The target is the bacterial ethanolamine utilization protein EutP.

Target sequence: MKIMLVGKTGSGKTTLTQILNNQKVEYKKTQMVDYIGKIIDTPGEYLENKVYYKALNVVSIDADIIILIQSATDEENLYPPNFASMFLGKKVLGAITKIDLEENCKDAEKILENAGVEKIFPMDLKSLKGVECLKTFLR

Starting minibinder sequence: GDDDDELYDRIADKVERLLDENGEDIEDPIASALREIVGMIAANRSNNERILRRVFNRLKRILRRYRYRKGYRRVYRKIERYMRRAEEEFRQ

In silico complex, binder last:
């Protein structure tokens, strides 16, 4: 089982990758993709977002599961509506990180719901709170 | 163009450094580089399909010099899968 993580720089992608790769779980590889942060950070990139989505489709071919990461502390909308549908035939999940720093996750939850993820996993990567629920679901 | 030639040279140099620096299995470091290269070329505003095809063919030629390295066949197969998917995505 290969997992592709998608998210903005500083959203916890690297930390979650390390946690998933260092745990005794039945998936072979976790990989990280940082294209979405660049697409969303600049208004001019909106006109080019179709090209970036094609690149994501190319690099996602080996992944069985996509996880979209949104930090609870980040008010920026990283993912357009129905973003998950671009990953045809793949399971797309959401992760809300940094829940220890922001008790209200409603904005991050709405962003991931509008993106069309199948299920959302709030978590604190420092304490590992919530990570076990994700690992159980990935089995 | 001149910009394309510089891009090819930078990509070749990066991949050769990764192949020289990693003595064990080459699959993961080269796969990570492939994903970065796809994103970089996709941000290019013209001829993305042509550039991707030429880059992937150049990478296959470079990798042939390392064909006895662990992970070679898996990386080579990944490049071919990326080429095929890119043809589907960028054909328009």
């Amino acid at each position: 089982m290969k997992i592709m993580l998608v998210g903005k720089t500083g959203s916890g992608k690297t930390t979650l990758t390390q946690i998933l790769n260092n745990q005794k779980v039945e998936y072979k590889k976790t990989q990280m993709v940082d294209y979405i942060g660049k697409i969303i950070d600049t208004p001019g990139e909106y006109l080019e977002n179709k090209v970036y989505y094609k690149a994501l489709n190319v690099v996602s071919i080996d992944a069985d599961i996509i996880i979209l990461i949104q930090s609870a502390t980040d008010e920026e909308n990283l993912y357009p509506p129905n973003f998950a549908s671009m990953f045809l035939g793949k399971k797309v999940l959401g992760a809300i990180t940094k829940i220890d720093l922001e008790e209200n996750c409603k904005d991050a939850e709405k962003i991931l719901e509008n993106a069309g993820v199948e299920k959302i996993f709030p978590m604190d990567l420092k304490s590992l709170k919530g990570v076990e629920c994700l690992k159980t679901f990935l089995r | 163009g001149d910009d394309d030639d510089e891009l090819y040279d930078r990509i070749a140099d990066k991949v050769e450094r990764l192949l020289d620096e990693n003595g064990e299995d080459i699959e993961d470091p080269i796969a990570s580089a492939l994903r970065e290269i796809v994103g970089m070329i996709a941000a290019n505003r013209s001829n993305n399909e042509r550039i991707l095809r030429r880059v992937f063919n150049r990478l296959k030629r470079i990798l042939r010099r390392y064909r006895y390295r662990k992970g070679y066949r898996r990386v080579y197969r990944k490049i071919e899968r990326y080429m095929r998917r890119a043809e589907e995505e960028f054909r328009q």

All structures and binding outcomes described here are computed predictions rather than measurements.

The first candidate carries E89V in binder helix 4, where the glutamate lies against target K54, N57 and V58 and makes a backbone hydrogen bond with K54. It ranks far better than the starting design and becomes the current lead. Valine keeps the packing without the hydrogen bond; elsewhere, binder R35 gains a salt bridge to target D62 and binder V38 loses touch with target V59. A compact nonpolar side chain probably suits the surface formed by V58 and the aliphatic stem of K54.

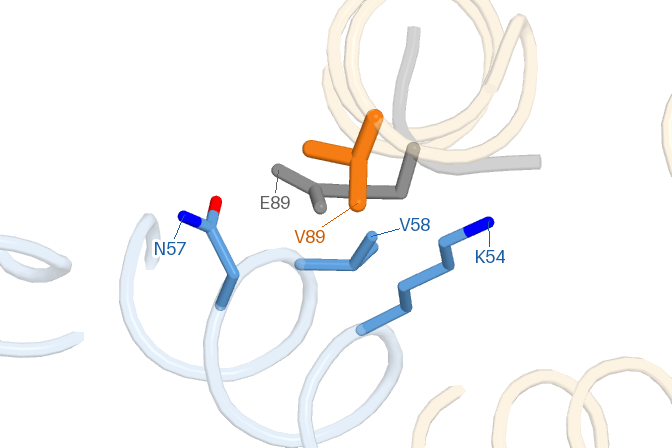
Close-up of E89V, with the old side chain in gray, the new one in orange and target K54, N57 and V58 in blue. These views use one predicted model apiece and draw its polar contacts as dashes; only those that persist from model to model count as bonds in the text.

R35I replaces a helix 2 arginine that rests on target I40 and V59 and pairs with D62. The calculation favors the mutation, and it is carried forward. Isoleucine retains the V59 contact and makes a backbone hydrogen bond with target Y46, while binder R81 now lies near the like charge of target K2. This largely hydrophobic patch seems to gain more from a nonpolar partner than it loses with the salt bridge.

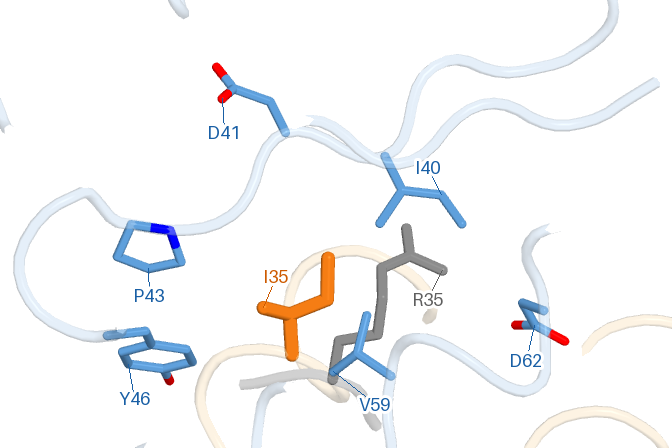
R35I among target I40, D41, P43, Y46, V59 and D62.

V89I adds a carbon to the valine that contacts target K54, N57 and V58. This candidate scores far below the current lead, so valine stays. Isoleucine touches the same residues, and the contacts alone do not explain the drop. Since valine also outranks the longer glutamate, space here may be limited.

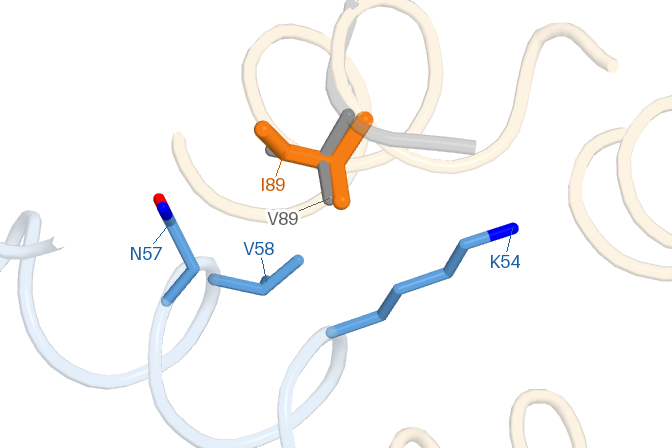
V89I beside target K54, N57 and V58.

I35T+G39L+K78R+R81Y alters helices 2 and 4 together. Binder I35 lies on target V59, both I35 and G39 make backbone hydrogen bonds with target Y46, and binder K78 and R81 form salt bridges with target D62 close to K2. The combination comes out far behind in the prediction and is dropped. No reliable binding arrangement emerges. Crowding by leucine at a former glycine and loss of the R81 charge pair are plausible causes, but neither is tested alone here.

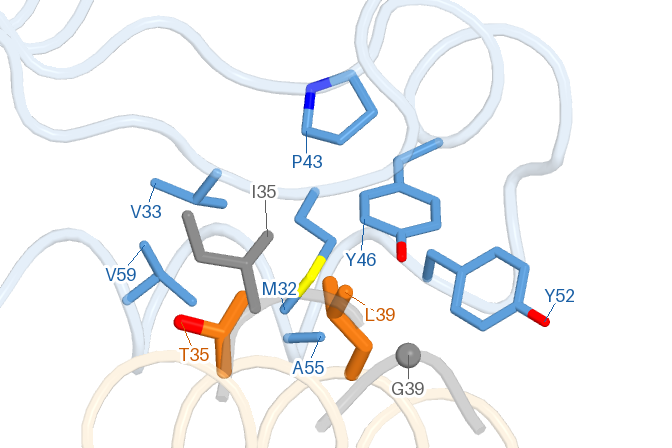
I35T and G39L with nearby target residues, including P43, Y46, Y52 and V59.

A31Q lengthens a helix 2 alanine that has no consistent contact with the target. The candidate ranks better and takes over as the current lead. Glutamine only grazes target I40 and D62, but binder E27 gains a salt bridge to target K2 and binder I35 now reaches target P43, while binder V89 loses its contact with target N57. The benefit may come from a small adjustment in how helix 2 sits.

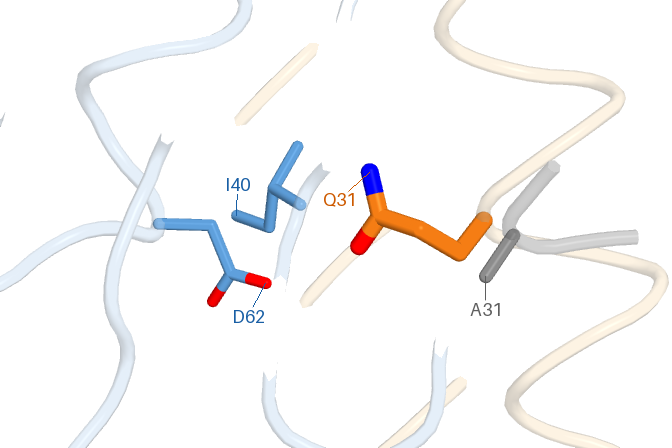
A31Q near target I40 and D62.

R74E reverses the charge of a helix 4 residue that does not steadily engage the target. It ranks about level with the current lead and is not adopted. Glutamate finds no regular partner either, which suggests that charge at this position matters little to the interface.

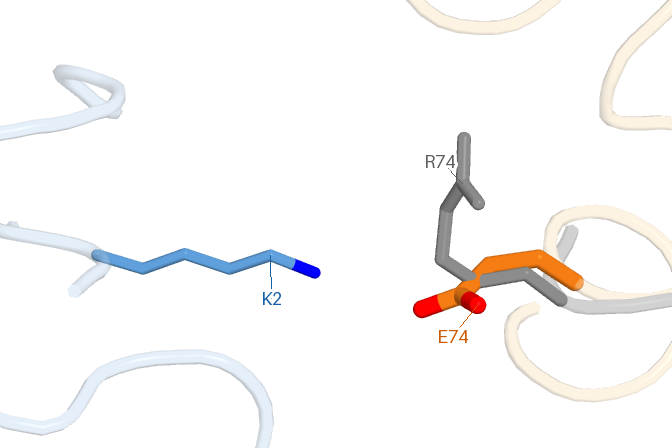
R74E shown with target K2.

E36M changes a helix 2 glutamate that just brushes target Y46. It is strongly disfavored by the calculation, and E36 is retained. The binder can no longer be placed on the target with confidence. So light an original contact does not account for this, although it shows that a marginal position is not always free to vary.

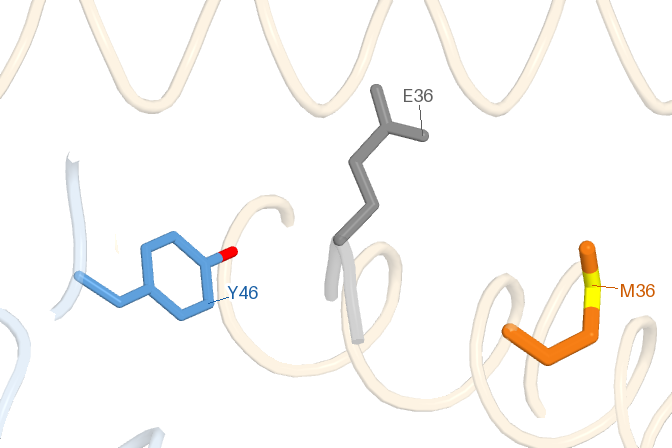
E36M overlaid on the earlier design's pose, next to target Y46.

K78D puts an acid in place of the helix 4 lysine that lies against target D62, forms a salt bridge with it and sits near target K2. The candidate ranks far worse and is set aside. Aspartate pairs with K2 but brings negative charge next to D62, and binder E27 loses its own bridge to K2. Repulsion from D62 and competition for K2 probably outweigh the new pairing.

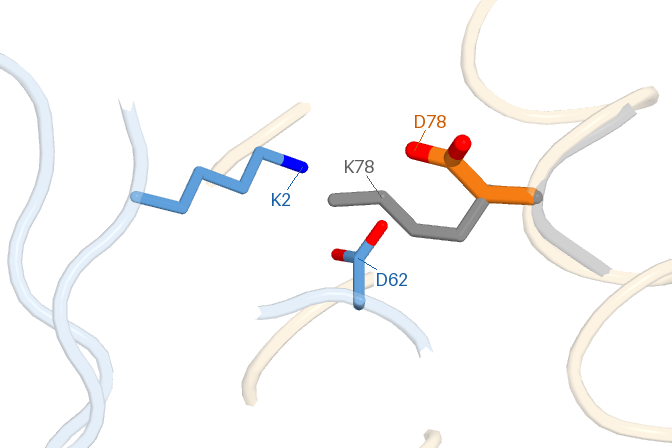
K78D with target K2 and D62.

V38L enlarges a helix 2 valine seated on target A55 and V58. It scores below the current lead, which keeps its valine. Leucine meets the same residues, while binder K78 no longer packs against target D62. The longer side chain may disturb the close approach of the binder to this target helix.

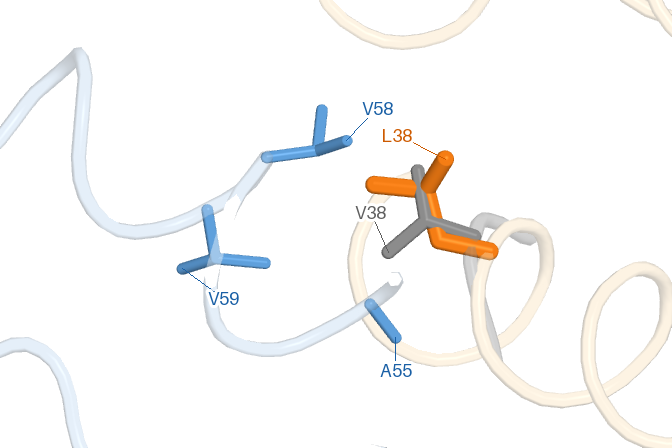
V38L alongside target A55, V58 and V59.

D28L+I35F+A42P+R85K involves a helix 2 aspartate with no regular partner and several interface residues. Binder I35 contacts target P43, Y46 and V59, binder A42 rests on target Y52, and R85 in helix 4 hydrogen bonds to target N57 while lying along V58 and I61. The prediction puts this candidate far behind, and it is discarded. Its placement is too uncertain to assign contacts. Proline could distort helix 2 and phenylalanine could crowd its site, but their effects cannot be separated from the rest.

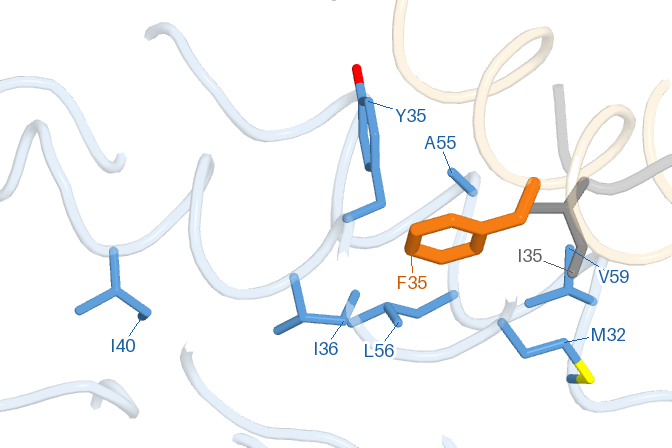
I35F with surrounding target residues, including I40, A55, L56 and V59.

A86R exchanges a helix 4 alanine that sits against target V58 for a long, charged residue. The result ranks far worse, leaving the current lead unchanged. The calculation finds no dependable pose, probably because the space next to V58 accepts a methyl group but cannot accommodate arginine.

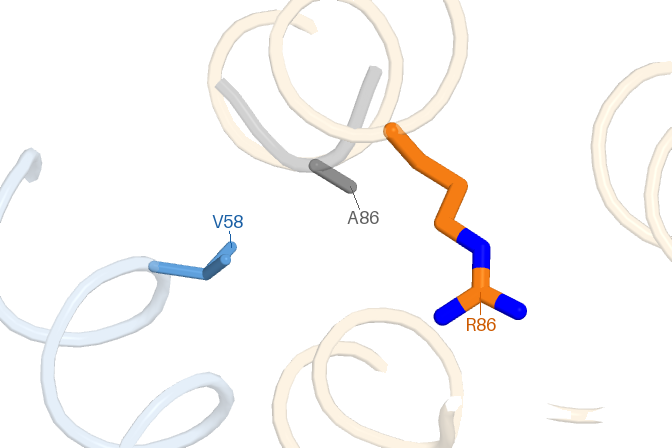
A86R superimposed on the earlier design's pose, with target V58.

D28E extends the helix 2 aspartate, which has no steady partner in the current lead, by one methylene. The calculation disfavors it, so aspartate remains. Glutamate makes only glancing contact with target K38, and nothing in that contact explains the decline.

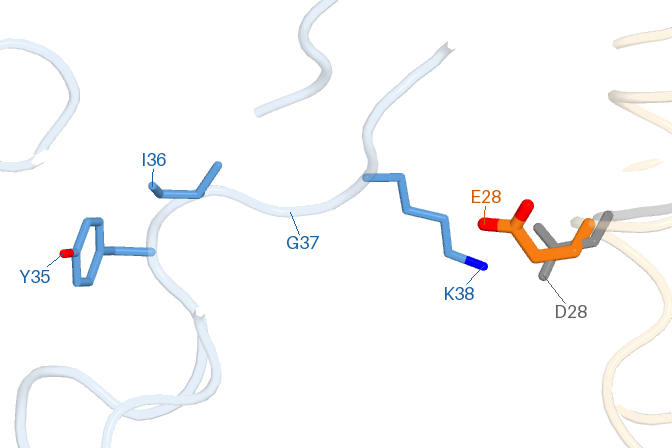
D28E near target Y35, I36, G37 and K38.

D28L+I35Y+A42I+R85L again replaces the unengaged binder D28, along with I35 (on target P43, Y46 and V59), A42 (on target Y52) and R85 (on target N57, V58 and I61). It scores far below the current lead and is not kept. The modelled complex is again poorly defined. Since no proline is involved this time, added bulk at positions 35 and 42 or loss of the R85 hydrogen bond may be enough, though D28L could also contribute.

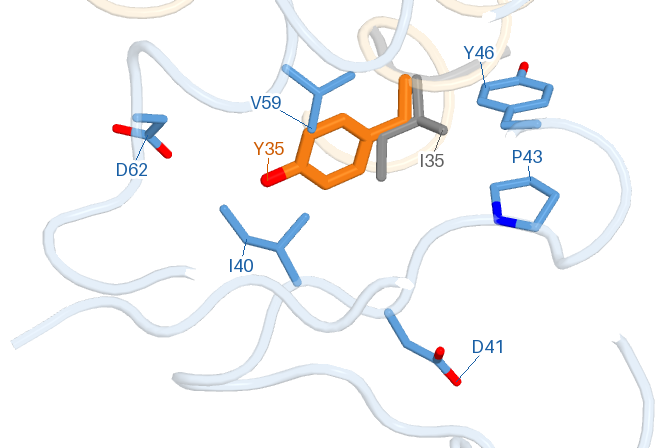
I35Y laid onto the earlier design's pose, among target residues including I40, P43, Y46 and V59.

R81G removes the helix 4 side chain that forms a salt bridge with target D62. This candidate comes out behind in the prediction, and arginine is retained. Glycine scarcely reaches target I61, and binder E27 loses its bridge to target K2, although binder V89 regains target N57. The missing charge pair is a likely cost, perhaps compounded by the low helix propensity of glycine.

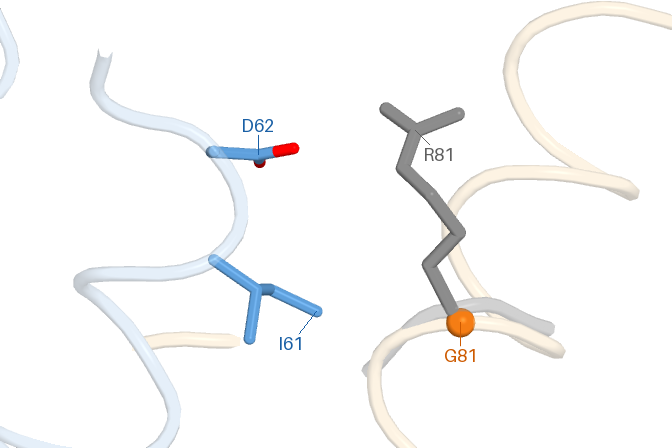
R81G beside target I61 and D62.

E27A+I35L+Y82N+R85K changes residues across the interface. Binder E27 pairs with target K2 near D62, and binder I35 covers target P43, Y46 and V59. In helix 4, Y82 hydrogen bonds to the backbone of target V59 and lies against V59, I61 and D62, while R85 engages target N57, V58 and I61. The set is heavily disfavored and goes no further. No trustworthy pose results. Losing the broad tyrosine ring together with a salt bridge may be too costly, though no single mutation can be blamed.

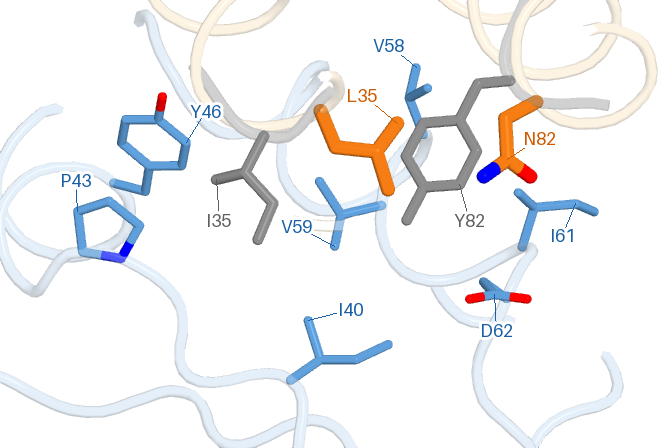
I35L and Y82N on the earlier design's pose, with target residues including P43, Y46, V59, I61 and D62.

In D28Q+Q31E+A42L+F90Y, binder D28 starts without a stable contact, Q31 skims target I40 and D62, A42 touches target Y52, and F90 in helix 4 leans on target K54. The candidate ranks far worse and is rejected. Binder Q28 stays unengaged, E31 forms salt bridges with target K2 and K38, L42 meets target K54, A55 and V58 instead of Y52, and Y90 has no steady contact. Binder G39 gains a backbone hydrogen bond with target Y46, but binder E27 loses target K2 and binder K78 stops packing against target D62. The new contacts apparently fail to make up for those displaced, with each mutation's share unresolved.

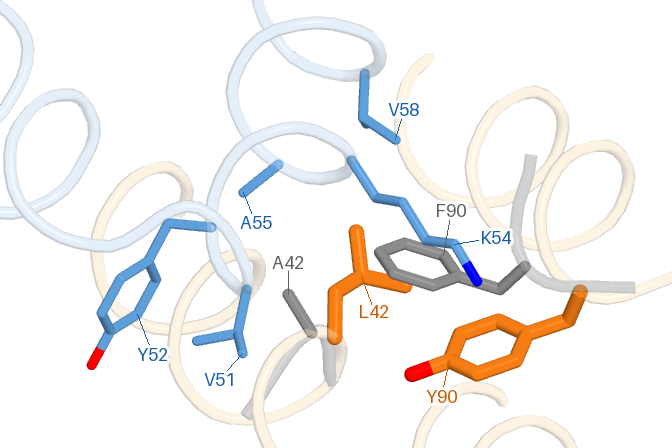
A42L and F90Y with target V51, Y52, K54, A55 and V58.

D25A+E36R+Y82P+A86P affects a binder loop aspartate with no lasting contact, E36 at the fringe of target Y46, Y82 on target V59, I61 and D62, and A86 on target V58. It falls far behind the current lead in the prediction and is dropped. The binding mode becomes uncertain. Prolines one turn apart would be expected to disrupt helix 4, although the other mutations may add to the loss.

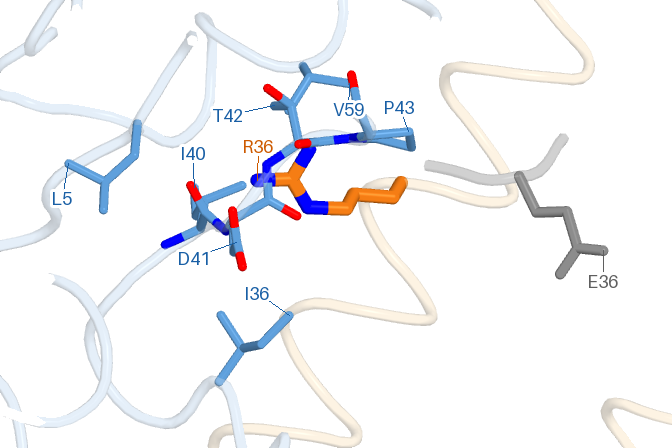
E36R placed on the earlier design's pose, with target residues including I40, D41, T42 and P43.

E49M+R64Y+R73E+K78M combines positions that have no steady target contact (E49 and R64 in helix 3, R73 in helix 4) with the lysine that bridges to target D62 near target K2. The candidate scores above the current lead and replaces it. Binder M78 still lies against D62, without a salt bridge, and the other new residues remain unengaged. Binder Q31 settles onto target I40, while binder Y82 loses target I61. Methionine may help by preserving packing while repelling neither K2 nor D62, but the gain belongs to the combination.

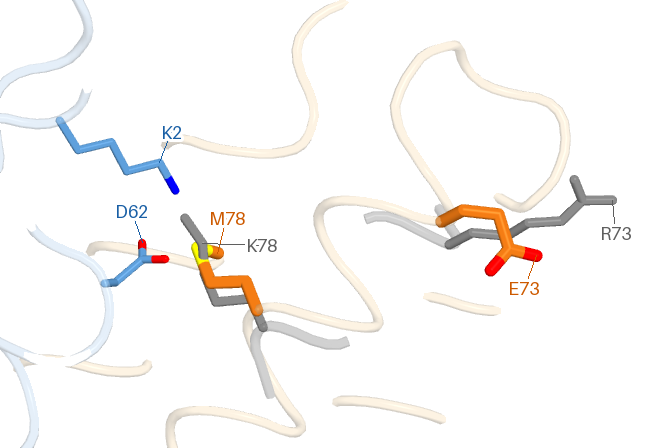
K78M and R73E shown with target K2 and D62.

This candidate, A31Q+R35I+E49M+R64Y+R73E+K78M+E89V relative to the start, is the best overall. It ranks far better than the starting design, and its interface is predicted with confidence.

Final sequence: GDDDDELYDRIADKVERLLDENGEDIEDPIQSALIEIVGMIAANRSNNMRILRRVFNRLKRILYRYRYRKGYERVYRMIERYMRRAEEVFRQ

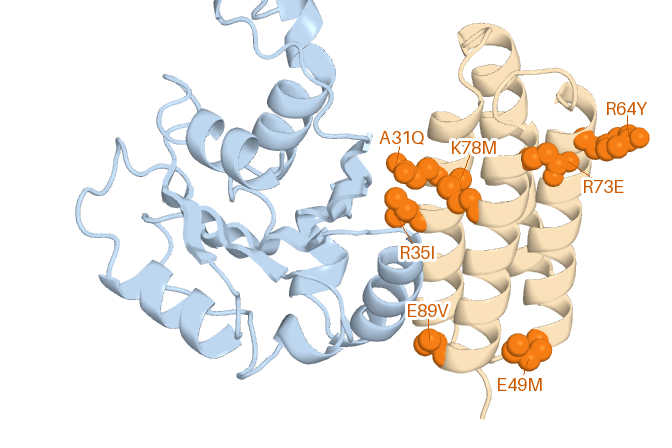
The whole final complex, with the target in pale blue, the binder in pale orange and side chains that differ from the start as orange spheres.

The predictions favor a binder whose helices 2 and 4 present closely fitted nonpolar side chains to EutP. These include isoleucine at 35 against target P43, Y46 and V59, valine at 38 against target A55 and V58, and valine at 89 against target K54 and V58. Alanines at 42 and 43 meet target Y52, and alanine at 86 meets target V58. Binder Y82, R85 and F90 add larger contacts along the target stretch from K54 to D62, though they are varied only in combinations.

Around this core, the calculation favors glutamine at 31 near target I40 and arginine at 81 paired with target D62. The best design also keeps binder E27 and D28 opposite target K2 and K38, and accepts neutral methionine at 78. The changes to avoid, according to the predictions, are extra bulk at 38, 86 or 89, aspartate at 78, glycine at 81, methionine at 36, a longer acid at 28 and probably proline within either contact helix.